Substitutions in a minibinder against a Copia-like retrotransposon protein

The target was the retrotransposon Copia-like N-terminal domain-containing protein from Mesangiospermae.

Target sequence: MANTSVPKYQYPANLNVANFVSLKLSSTNYLLWETQVLSLIESQDLLGFVTGDTIPPYTKITDANNTNIIPNPDLAAWTRTDRLVKAWITATISEEALGVVVGLKTSHDVWSALQNAFSQGSQAREFELLLKLQEKKKDSTPLSTISRTSRLYVMG

Starting binder sequence: NEEEEEEEDKEQIKFIMKQIDKLDSDERKELKKYVKSKASDPEIRKLLKALIDGDEEMLENMPRRGRRKLREVLNIFLDFLAKLEEEKKEREKQ

Structure prediction before any mutation:
């Protein structure tokens, strides 16, 4: 019997990231970079690997009689696809950003680390500029409510 | 596919809790020691405690995003149970 399980996860190996993502992530362009990378990943129906919604399979499962614990055959397929998505993301980041993701294993962890490191830096700079513009006008307006004057921020 | 994942998680939770209930006192000490060595962060520790305590409601009420960590926790227990099974087989060979 041939193994009839077509890999449970897509694996678009022939895709060239450079055709879709022209930016390298830096401290000043997170939102533009995010837009390009997510567009690519979503176009391949792999966004769940980045968001974490495509949950890794169990490393082990029980057999049909529920008596033995055996390796899960789906794990390799998930891992291959996750590595591909991770490779796409890391191909689009500058050397400055590589240090942020060293040692992280999954595309979800890599994405989360980049988002935390670069989206908040960009938000902090814009927030600082907004504070300077509002210094003479304002009083005790909570800083979390200013985001509507800047389309670049989504406070998550 | 999402419903399949949820059903799989429910089955694994029930299987693991049943196997934990079968453990003798020494095996439970080994489990707690193994689990402590594998606790990687506070959220993982909380889920490990819930499973050992049999808090099925907490585990089944996890939001979708939290199920990734839930599976990590269940893998730790499956690894322990597989190790225990292997040790029992080795003893029978001797």
């Amino acid at each position: 019997m041939a193994n009839t399980s077509v890999p449970k996860y897509q694996y678009p190996a022939n895709l060239n990231v450079a055709n879709f993502v022209s930016l390298k992530l830096s401290s000043t362009n997170y939102l533009l970079w995010e837009t390009q990378v997510l567009s690519l990943i979503e176009s391949q129906d792999l966004l769940g690997f980045v968001t974490g919604d495509t949950i890794p399979p169990y490393t082990k499962i029980t057999d049909a009689n529920n008596t033995n614990i055996i390796p899960n055959p789906d794990l390799a397929a998930w891992t291959r696809t996750d590595r591909l998505v991770k490779a796409w993301i890391t191909a689009t980041i500058s050397e400055e950003a590589l240090g942020v993701v060293v040692g992280l294993k999954t595309s979800h962890d890599v994405w989360s680390a980049l988002q935390n490191a670069f989206s908040q830096g960009s938000q902090a700079r814009e927030f600082e500029l907004l504070l300077k513009l509002q210094e003479k006008k304002k009083d005790s307006t909570p800083l979390s409510t200013i985001s509507r004057t800047s389309r670049l921020y989504v406070m998550g | 596919n999402e419903e399949e994942e949820e059903e799989e998680d429910k089955e694994q939770i029930k299987f693991i809790m049943k196997q934990i209930d079968k453990l003798d006192s020494d095996e439970r000490k080994e489990l707690k020691k193994y689990v402590k060595s594998k606790a990687s962060d506070p959220e993982i520790r909380k889920l490990l405690k819930a499973l050992i305590d049999g808090d099925e409601e907490m585990l089944e009420n996890m939001p979708r995003r939290g199920r990734r960590k839930l599976r990590e926790v269940l893998n730790i227990f499956l690894d322990f149970l597989a190790k225990l099974e292997e040790e029992k087989k080795e003893r029978e060979k001797q």

All structures and outcomes described here were computed predictions, not measurements.

Round 1 introduced Arg28→Phe/Leu74→Ile into the binder. Arg28, in helix 2, had no lasting contact with the target, while Leu74, in helix 5, rested against target Tyr58. According to the model, the pair probably raised affinity, and the variant became the incumbent, the design on which further substitutions were made. Ile74 still lay against Tyr58. Binder Glu8 and Asp9 gained backbone hydrogen bonds with that tyrosine, Asn75 bonded to the backbone of target Pro57, and Arg68 lost its bond to target Thr106. The helices may have settled differently around the tyrosine, though neither substitution could be credited alone.

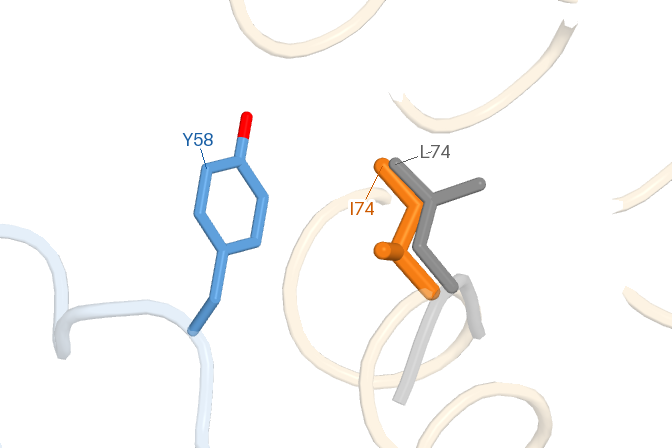
Leu74→Ile beside target Tyr58, with the old side chain in gray, the new one in orange and the target in blue. Only one of the repeated predictions is pictured each time, with dashes for its possible hydrogen bonds; some don't hold up in repeat predictions, and the text doesn't count them.

Round 2 made Glu11→His/Ile16→Val/Asn61→Ser, the first two in helix 1 and the third in helix 4. None of the old residues touched the target consistently. The variant was predicted to engage the target more strongly than the incumbent did, and replaced it. His11 hydrogen-bonded to target Thr62 and Asn66, although the backbone bonds gained in round 1 disappeared. Histidine can both donate and accept hydrogen bonds, which suits these neutral polar partners and made it a plausible, if unproven, contributor.

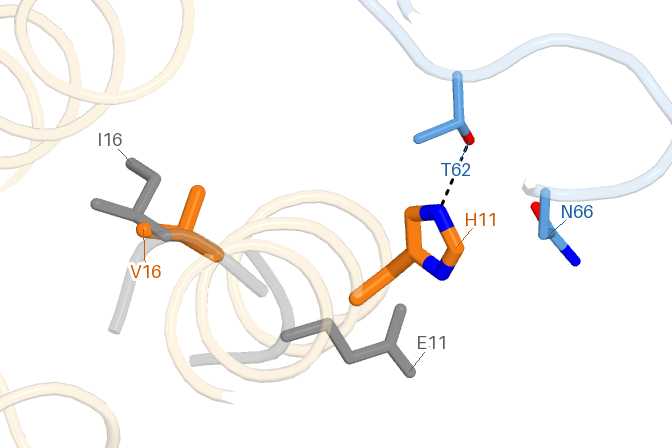
Glu11→His and Ile16→Val, with target Thr62 and Asn66.

Round 3 tried Asp9→Trp/Glu85→Asp. Asp9, in helix 1, hydrogen-bonded to target Tyr58, and Glu85, in helix 5, only grazed target Asn68 and Ile69. What the pair produced was far weaker predicted binding, so the incumbent stayed. The model could not place the variant reliably on the target. A bulky indole in place of a small hydrogen-bond acceptor may have disrupted the fit around the tyrosine.

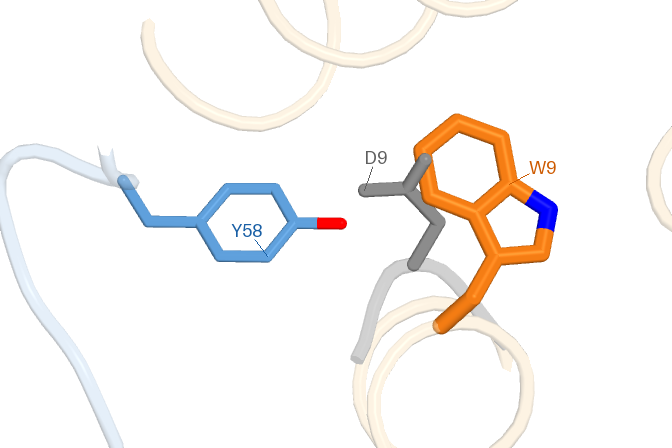
Asp9→Trp beside target Tyr58.

Round 4 combined Asp9→Ala/Phe15→Leu/Asp79→Glu. Besides the bond from Asp9 to target Tyr58, this involved the packing of Phe15 against target Thr62 and Ile69 and the salt bridge from Asp79 to target Lys60. Predicted affinity was severely compromised, and no dependable arrangement of the complex emerged. Alanine has no side-chain acceptor, leucine offers less surface than phenylalanine, and glutamate holds its charge farther out, so any of the three could have contributed.

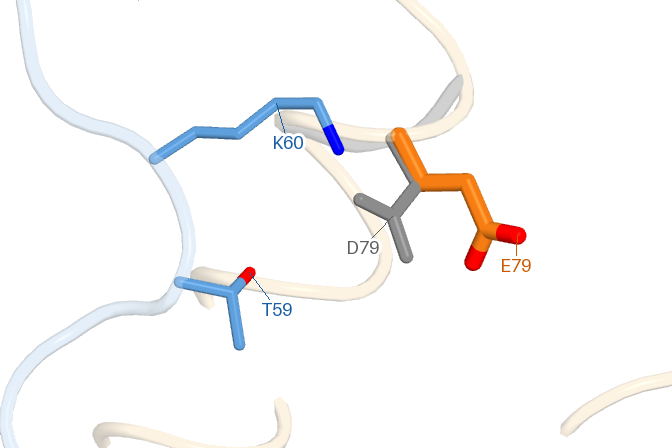
Asp79→Glu, overlaid on the earlier design's pose, with target Thr59 and Lys60.

Round 5 made Arg64→Tyr/Arg68→Lys in helix 5. Arg64 hydrogen-bonded to the backbone of target Asp53, and Arg68 lay against target Pro56 and His108. The net result was poorer predicted binding. Tyr64 kept the backbone bond, but Lys68 merely brushed target Ile55. The loss therefore seemed to lie at position 68, where lysine preserved the charge but lacked arginine's broad, flat guanidinium group.

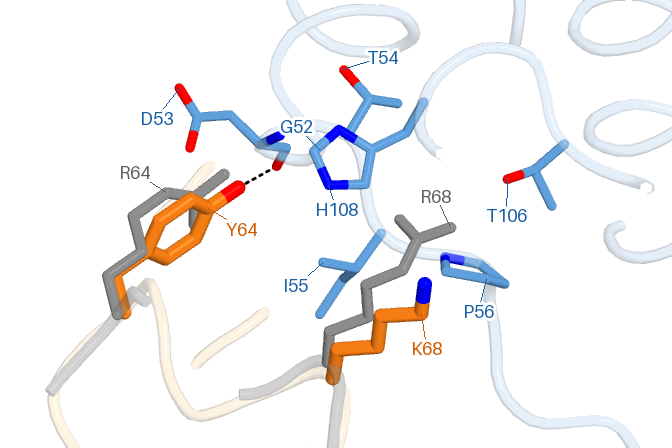
Arg68→Lys and Arg64→Tyr, with target Asp53, Ile55, Pro56 and His108 among the residues drawn.

Round 6 tested Glu8→Asp/Arg64→Lys/Arg71→Asn. Glu8 leaned on target Tyr58, and Arg64 bonded to target Asp53. Arg71 lay across target Ile55 and Tyr58 while hydrogen-bonding to the backbone of target Pro56. With these substitutions, the binder was expected to be a far looser partner. Its position was too uncertain for contacts to be read, but asparagine was probably too short to do the work of Arg71, and the other changes may have added to the cost.

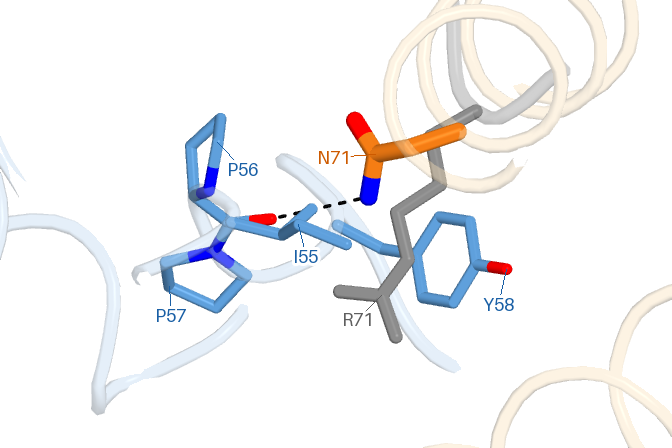
Arg71→Asn beside target Ile55, Pro56, Pro57 and Tyr58.

Round 7 introduced Gln12→Thr/Asn75→Asp. Both old residues touched target Tyr58, and Asn75 also lay against target Thr59 and bonded to its backbone. By the model's estimate, the pair probably lowered affinity. Yet both new residues retained those contacts, and Asp75 added a hydrogen bond to Thr59. The contacts did not explain the decline.

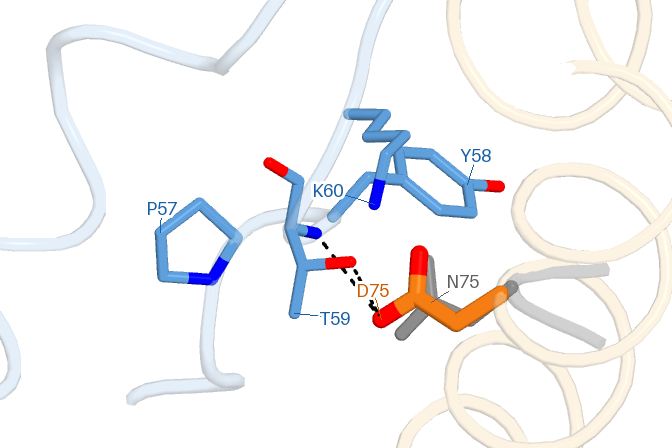
Asn75→Asp with target Pro57, Tyr58, Thr59 and Lys60.

Round 8 made Glu5→Ile/Arg71→Trp/Asp79→Gln. Glu5 scarcely reached target Ile55, whereas Arg71 spanned the target loop from Ile55 to Tyr58 and Asp79 paired with target Lys60. The variant was predicted to engage the target far less strongly than the incumbent did, and it had no trustworthy bound structure. A rigid tryptophan may have fitted the loop poorly, and neutral glutamine could not have preserved the salt bridge.

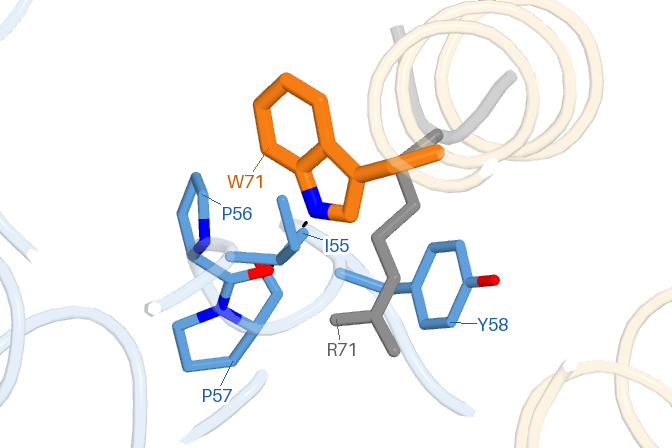
Arg71→Trp beside the target loop from Ile55 to Tyr58.

Round 9 tried Glu8→Asp/Arg68→Ser/Leu81→Val. Glu8 contacted target Tyr58, Arg68 covered target Pro56 and His108, and Leu81 grazed target Ile69. These substitutions produced weaker binding in the model. Asp8 now hardly met Tyr58, and Ser68 only skimmed target Ile55 and Pro56. Val81 settled against Ile69, but binder Ala82 lost its contact there. Shortening the side chains at 8 and 68 likely gave up useful packing.

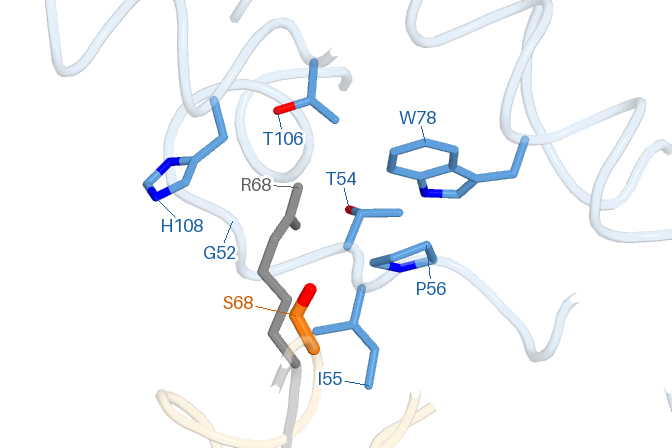
Arg68→Ser with nearby target residues, including Ile55, Pro56, Thr106 and His108.

Round 10 paired Arg71→Tyr/Leu81→Phe, replacing the arginine on target Ile55, Pro56 and Tyr58 and the leucine at the edge of target Ile69. Computed affinity was greatly reduced, and the model found no convincing placement for the binder. As in round 8, an aromatic ring may have been a poor substitute for a flexible chain with a hydrogen-donating tip, although crowding by Phe81 could not be excluded.

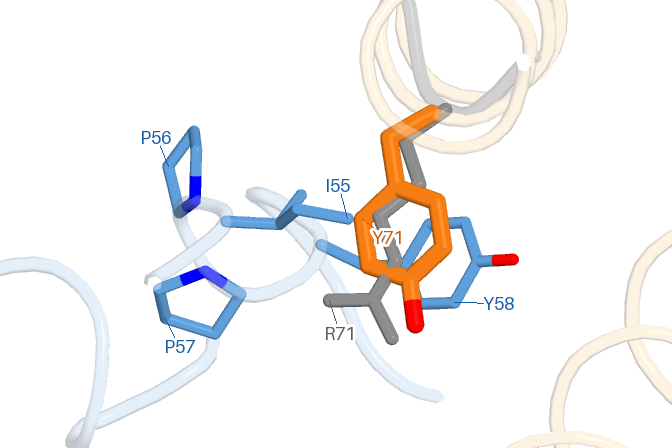
Arg71→Tyr with target Ile55, Pro56, Pro57 and Tyr58.

Round 11 made Glu8→Gln/Ile52→Leu. Glu8 rested on target Tyr58, and Ile52, in helix 3, had no persistent target contact. The upshot was improved predicted binding, and this variant succeeded the round 2 design as incumbent. Gln8 stayed against Tyr58. Elsewhere, binder Gln12 bonded to the backbone of target Lys60, Arg68 reached target Ile55, and Leu78 met target Ile69. Removing the charge at position 8 while keeping its length may have allowed a closer fit, though an indirect effect of Leu52 was also possible.

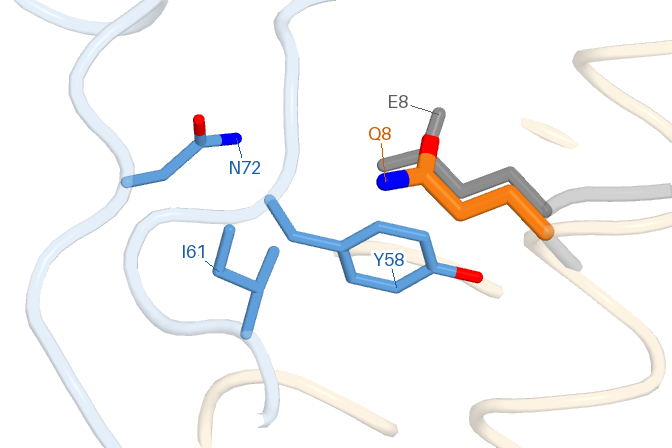
Glu8→Gln with target Tyr58, Ile61 and Asn72.

Round 12 tested Asp9→Asn/Leu78→Arg. Asp9 bonded to target Tyr58, and Leu78, in helix 5, lay against target Lys60 and Ile69. So altered, the binder was expected to be a much looser partner, and its contacts could not be assigned with confidence. Arginine would have brought a positive charge next to a lysine and a nonpolar isoleucine, while asparagine may have been a poorer acceptor for the tyrosine.

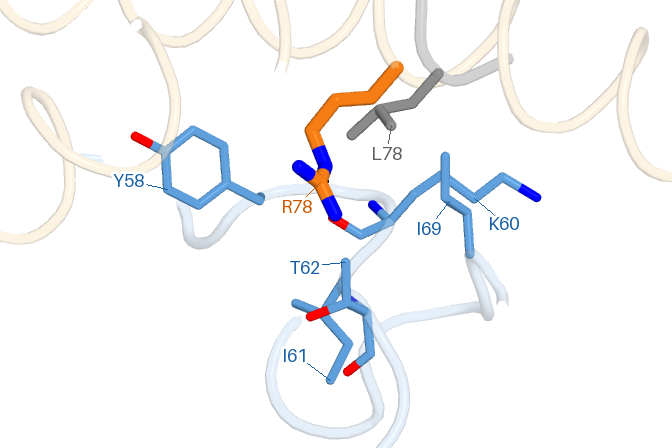
Leu78→Arg with target Tyr58, Lys60, Ile61, Thr62 and Ile69.

Round 13 combined Phe15→Tyr/Arg68→Gln/Arg71→Leu. Phe15 covered target Thr62 and Ile69. In this incumbent, Arg68 touched target Ile55, Pro56 and His108 and again bonded to Thr106, while Arg71 held its place along the target loop. The model indicated that affinity probably fell. Tyr15 kept the same partners, but Gln68 retained only Ile55. Leu71 lay against target Ile55, Pro57 and Tyr58 without the backbone bond to Pro56, and binder Leu78 lost target Ile69. Nonpolar contact apparently did not make up for what the arginines had supplied.

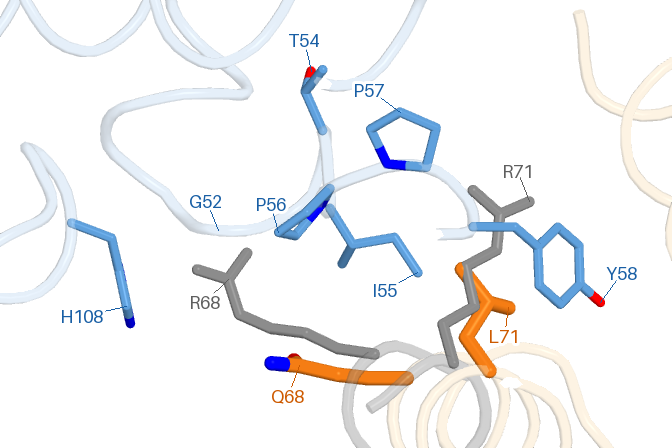
Arg71→Leu and Arg68→Gln, with target residues including Ile55, Pro56, Pro57, Tyr58 and His108.

Round 14 made Gln12→Trp/Arg68→Met/Arg71→Ile. It replaced the same loop-binding arginines along with Gln12, which touched target Tyr58 and bonded to the backbone of target Lys60. What resulted was far weaker predicted binding. Trp12 nevertheless spread over target Tyr58, Lys60, Ile61, Thr62 and Ile69, Met68 and Ile71 preserved the arginines' packing, and Asp79 gained a bond to target Thr59. However, the hydrogen bonds from the substituted positions vanished, as did that from His11 to target Asn66. These polar losses may have outweighed the broader packing.

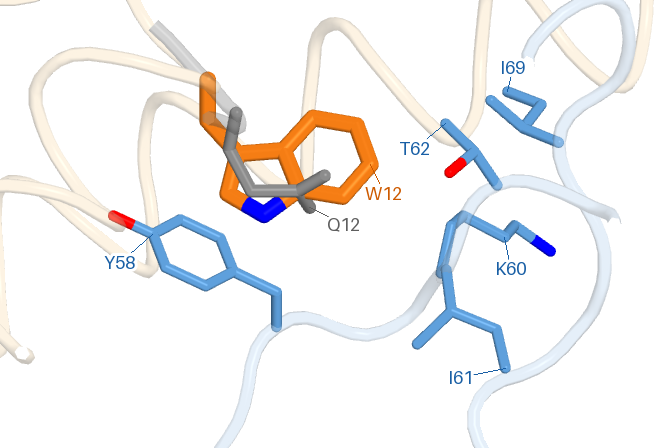
Gln12→Trp with target Tyr58, Lys60, Ile61, Thr62 and Ile69.

Round 15 tried Asp9→Trp/Arg64→Phe/Arg68→Ser. The old residues hydrogen-bonded to target Tyr58, Asp53 and Thr106, respectively, and Arg68 also covered target Ile55, Pro56 and His108. In the model, the variant engaged the target far less strongly than the incumbent did, with no well-defined orientation. This was consistent with a need for Asp9, since every variant lacking it had fared very poorly, though each also carried other changes.

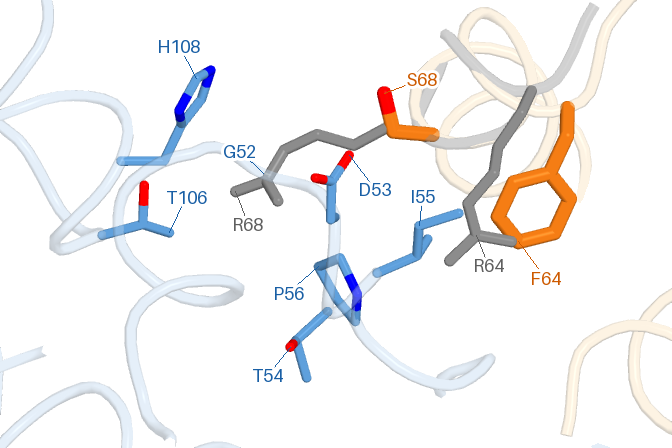
Arg68→Ser and Arg64→Phe, overlaid on the earlier design's pose, near target Asp53, Ile55, Pro56, Thr106 and His108.

Round 16 introduced His11→Lys/Gln12→Met/Arg64→Lys. His11 bonded to target Thr62 and Asn66, Gln12 contacted target Tyr58 and the Lys60 backbone, and Arg64 bonded to target Asp53. On balance, predicted binding was essentially unaffected, and the incumbent was retained. Lys11 kept only the bond to Thr62, Met12 kept only the packing on Tyr58, and Lys64 made no stable contact, while binder Phe15 gained contact with target Asn66. Either the lost bonds mattered little or another change offset them.

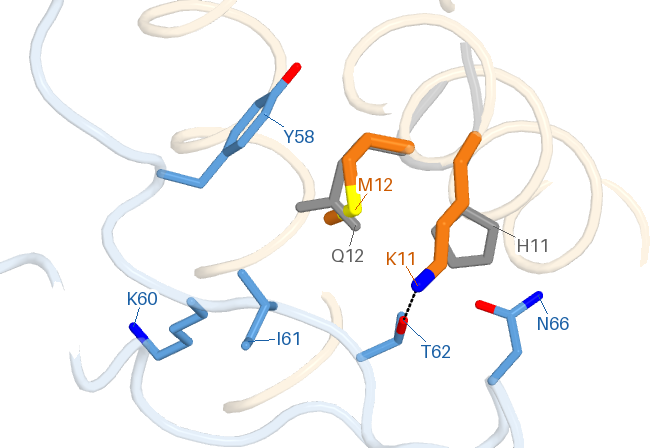
Gln12→Met and His11→Lys, with target Tyr58, Lys60, Ile61, Thr62 and Asn66.

Round 17 made Gln12→Met/Leu48→Met/Glu85→Gln. Gln12 contacted target Tyr58 and Lys60, while neither Leu48, in helix 3, nor Glu85 touched the target steadily in this incumbent. With these substitutions built in, the binder was predicted to be a tighter partner, and it became the incumbent. Met12 lay against target Tyr58 and Ile61. Gln85 bonded to the backbone of target Thr67 and Ile69 and rested against the latter, although Arg68 lost target Ile55. Unlike a carboxylate, an amide can donate hydrogen bonds to backbone carbonyls, which may explain the new attachment. The separate contributions remained unresolved.

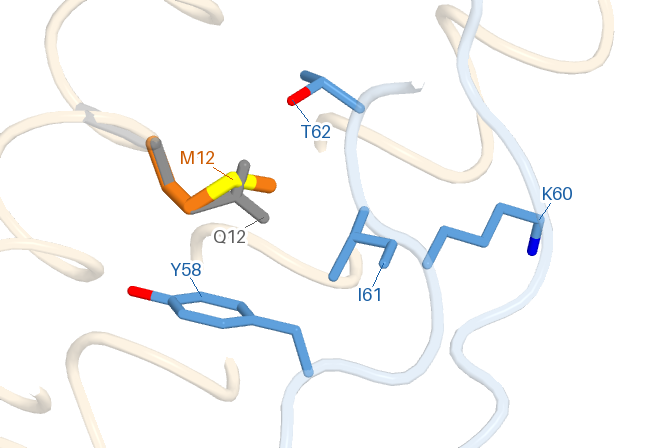
Gln12→Met with target Tyr58, Lys60, Ile61 and Thr62.

The round 17 design was the best overall, with a confidently modelled interface and far better predicted binding than the starting design. It carried Glu8→Gln/Glu11→His/Gln12→Met/Ile16→Val in helix 1, Arg28→Phe/Leu48→Met/Ile52→Leu/Asn61→Ser in helices 2 to 4, and Leu74→Ile/Glu85→Gln in helix 5.

Final binder sequence: NEEEEEEQDKHMIKFVMKQIDKLDSDEFKELKKYVKSKASDPEIRKLMKALLDGDEEMLESMPRRGRRKLREVINIFLDFLAKLQEEKKEREKQ

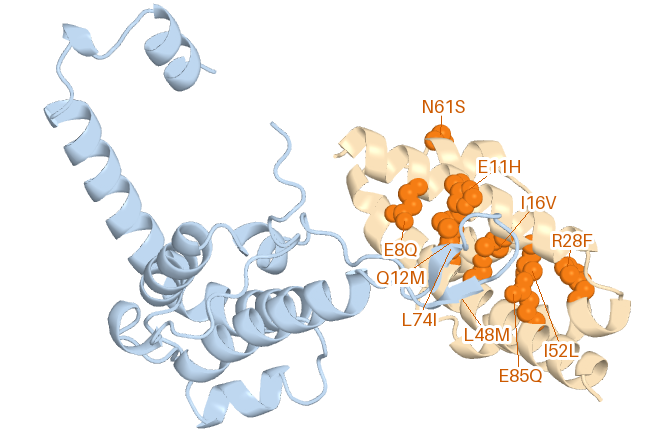
The whole final complex, with the target in pale blue, the binder in pale orange and the side chains that differ from the start as orange spheres.

The predictions favored a binder whose helices 1 and 5 surrounded target Tyr58, with Asp9 supplying a hydrogen bond and Gln8, Met12, Arg71, Ile74 and Asn75 supplying packing. Beside target Ile55 and Pro56 they favored the long, hydrogen-donating arginines at binder positions 68 and 71, whereas position 64 appeared more tolerant. Along the target strands bearing Lys60, Thr62 and Ile69, they favored the binder's nonpolar Phe15, Leu78 and Ala82, with Asp79 matching the lysine's charge. Around target Asn66 and Thr67 they favored polar residues able to donate hydrogen bonds, as His11 and Gln85 could.

Because substitutions always came in groups, these preferences remained inferences. Within that limit, the predictions argued against replacing binder Asp9 or Asp79, shortening residue 8, placing a positive charge at 78, or exchanging Arg68 or Arg71 for shorter or more hydrophobic side chains, even where the packing looked intact.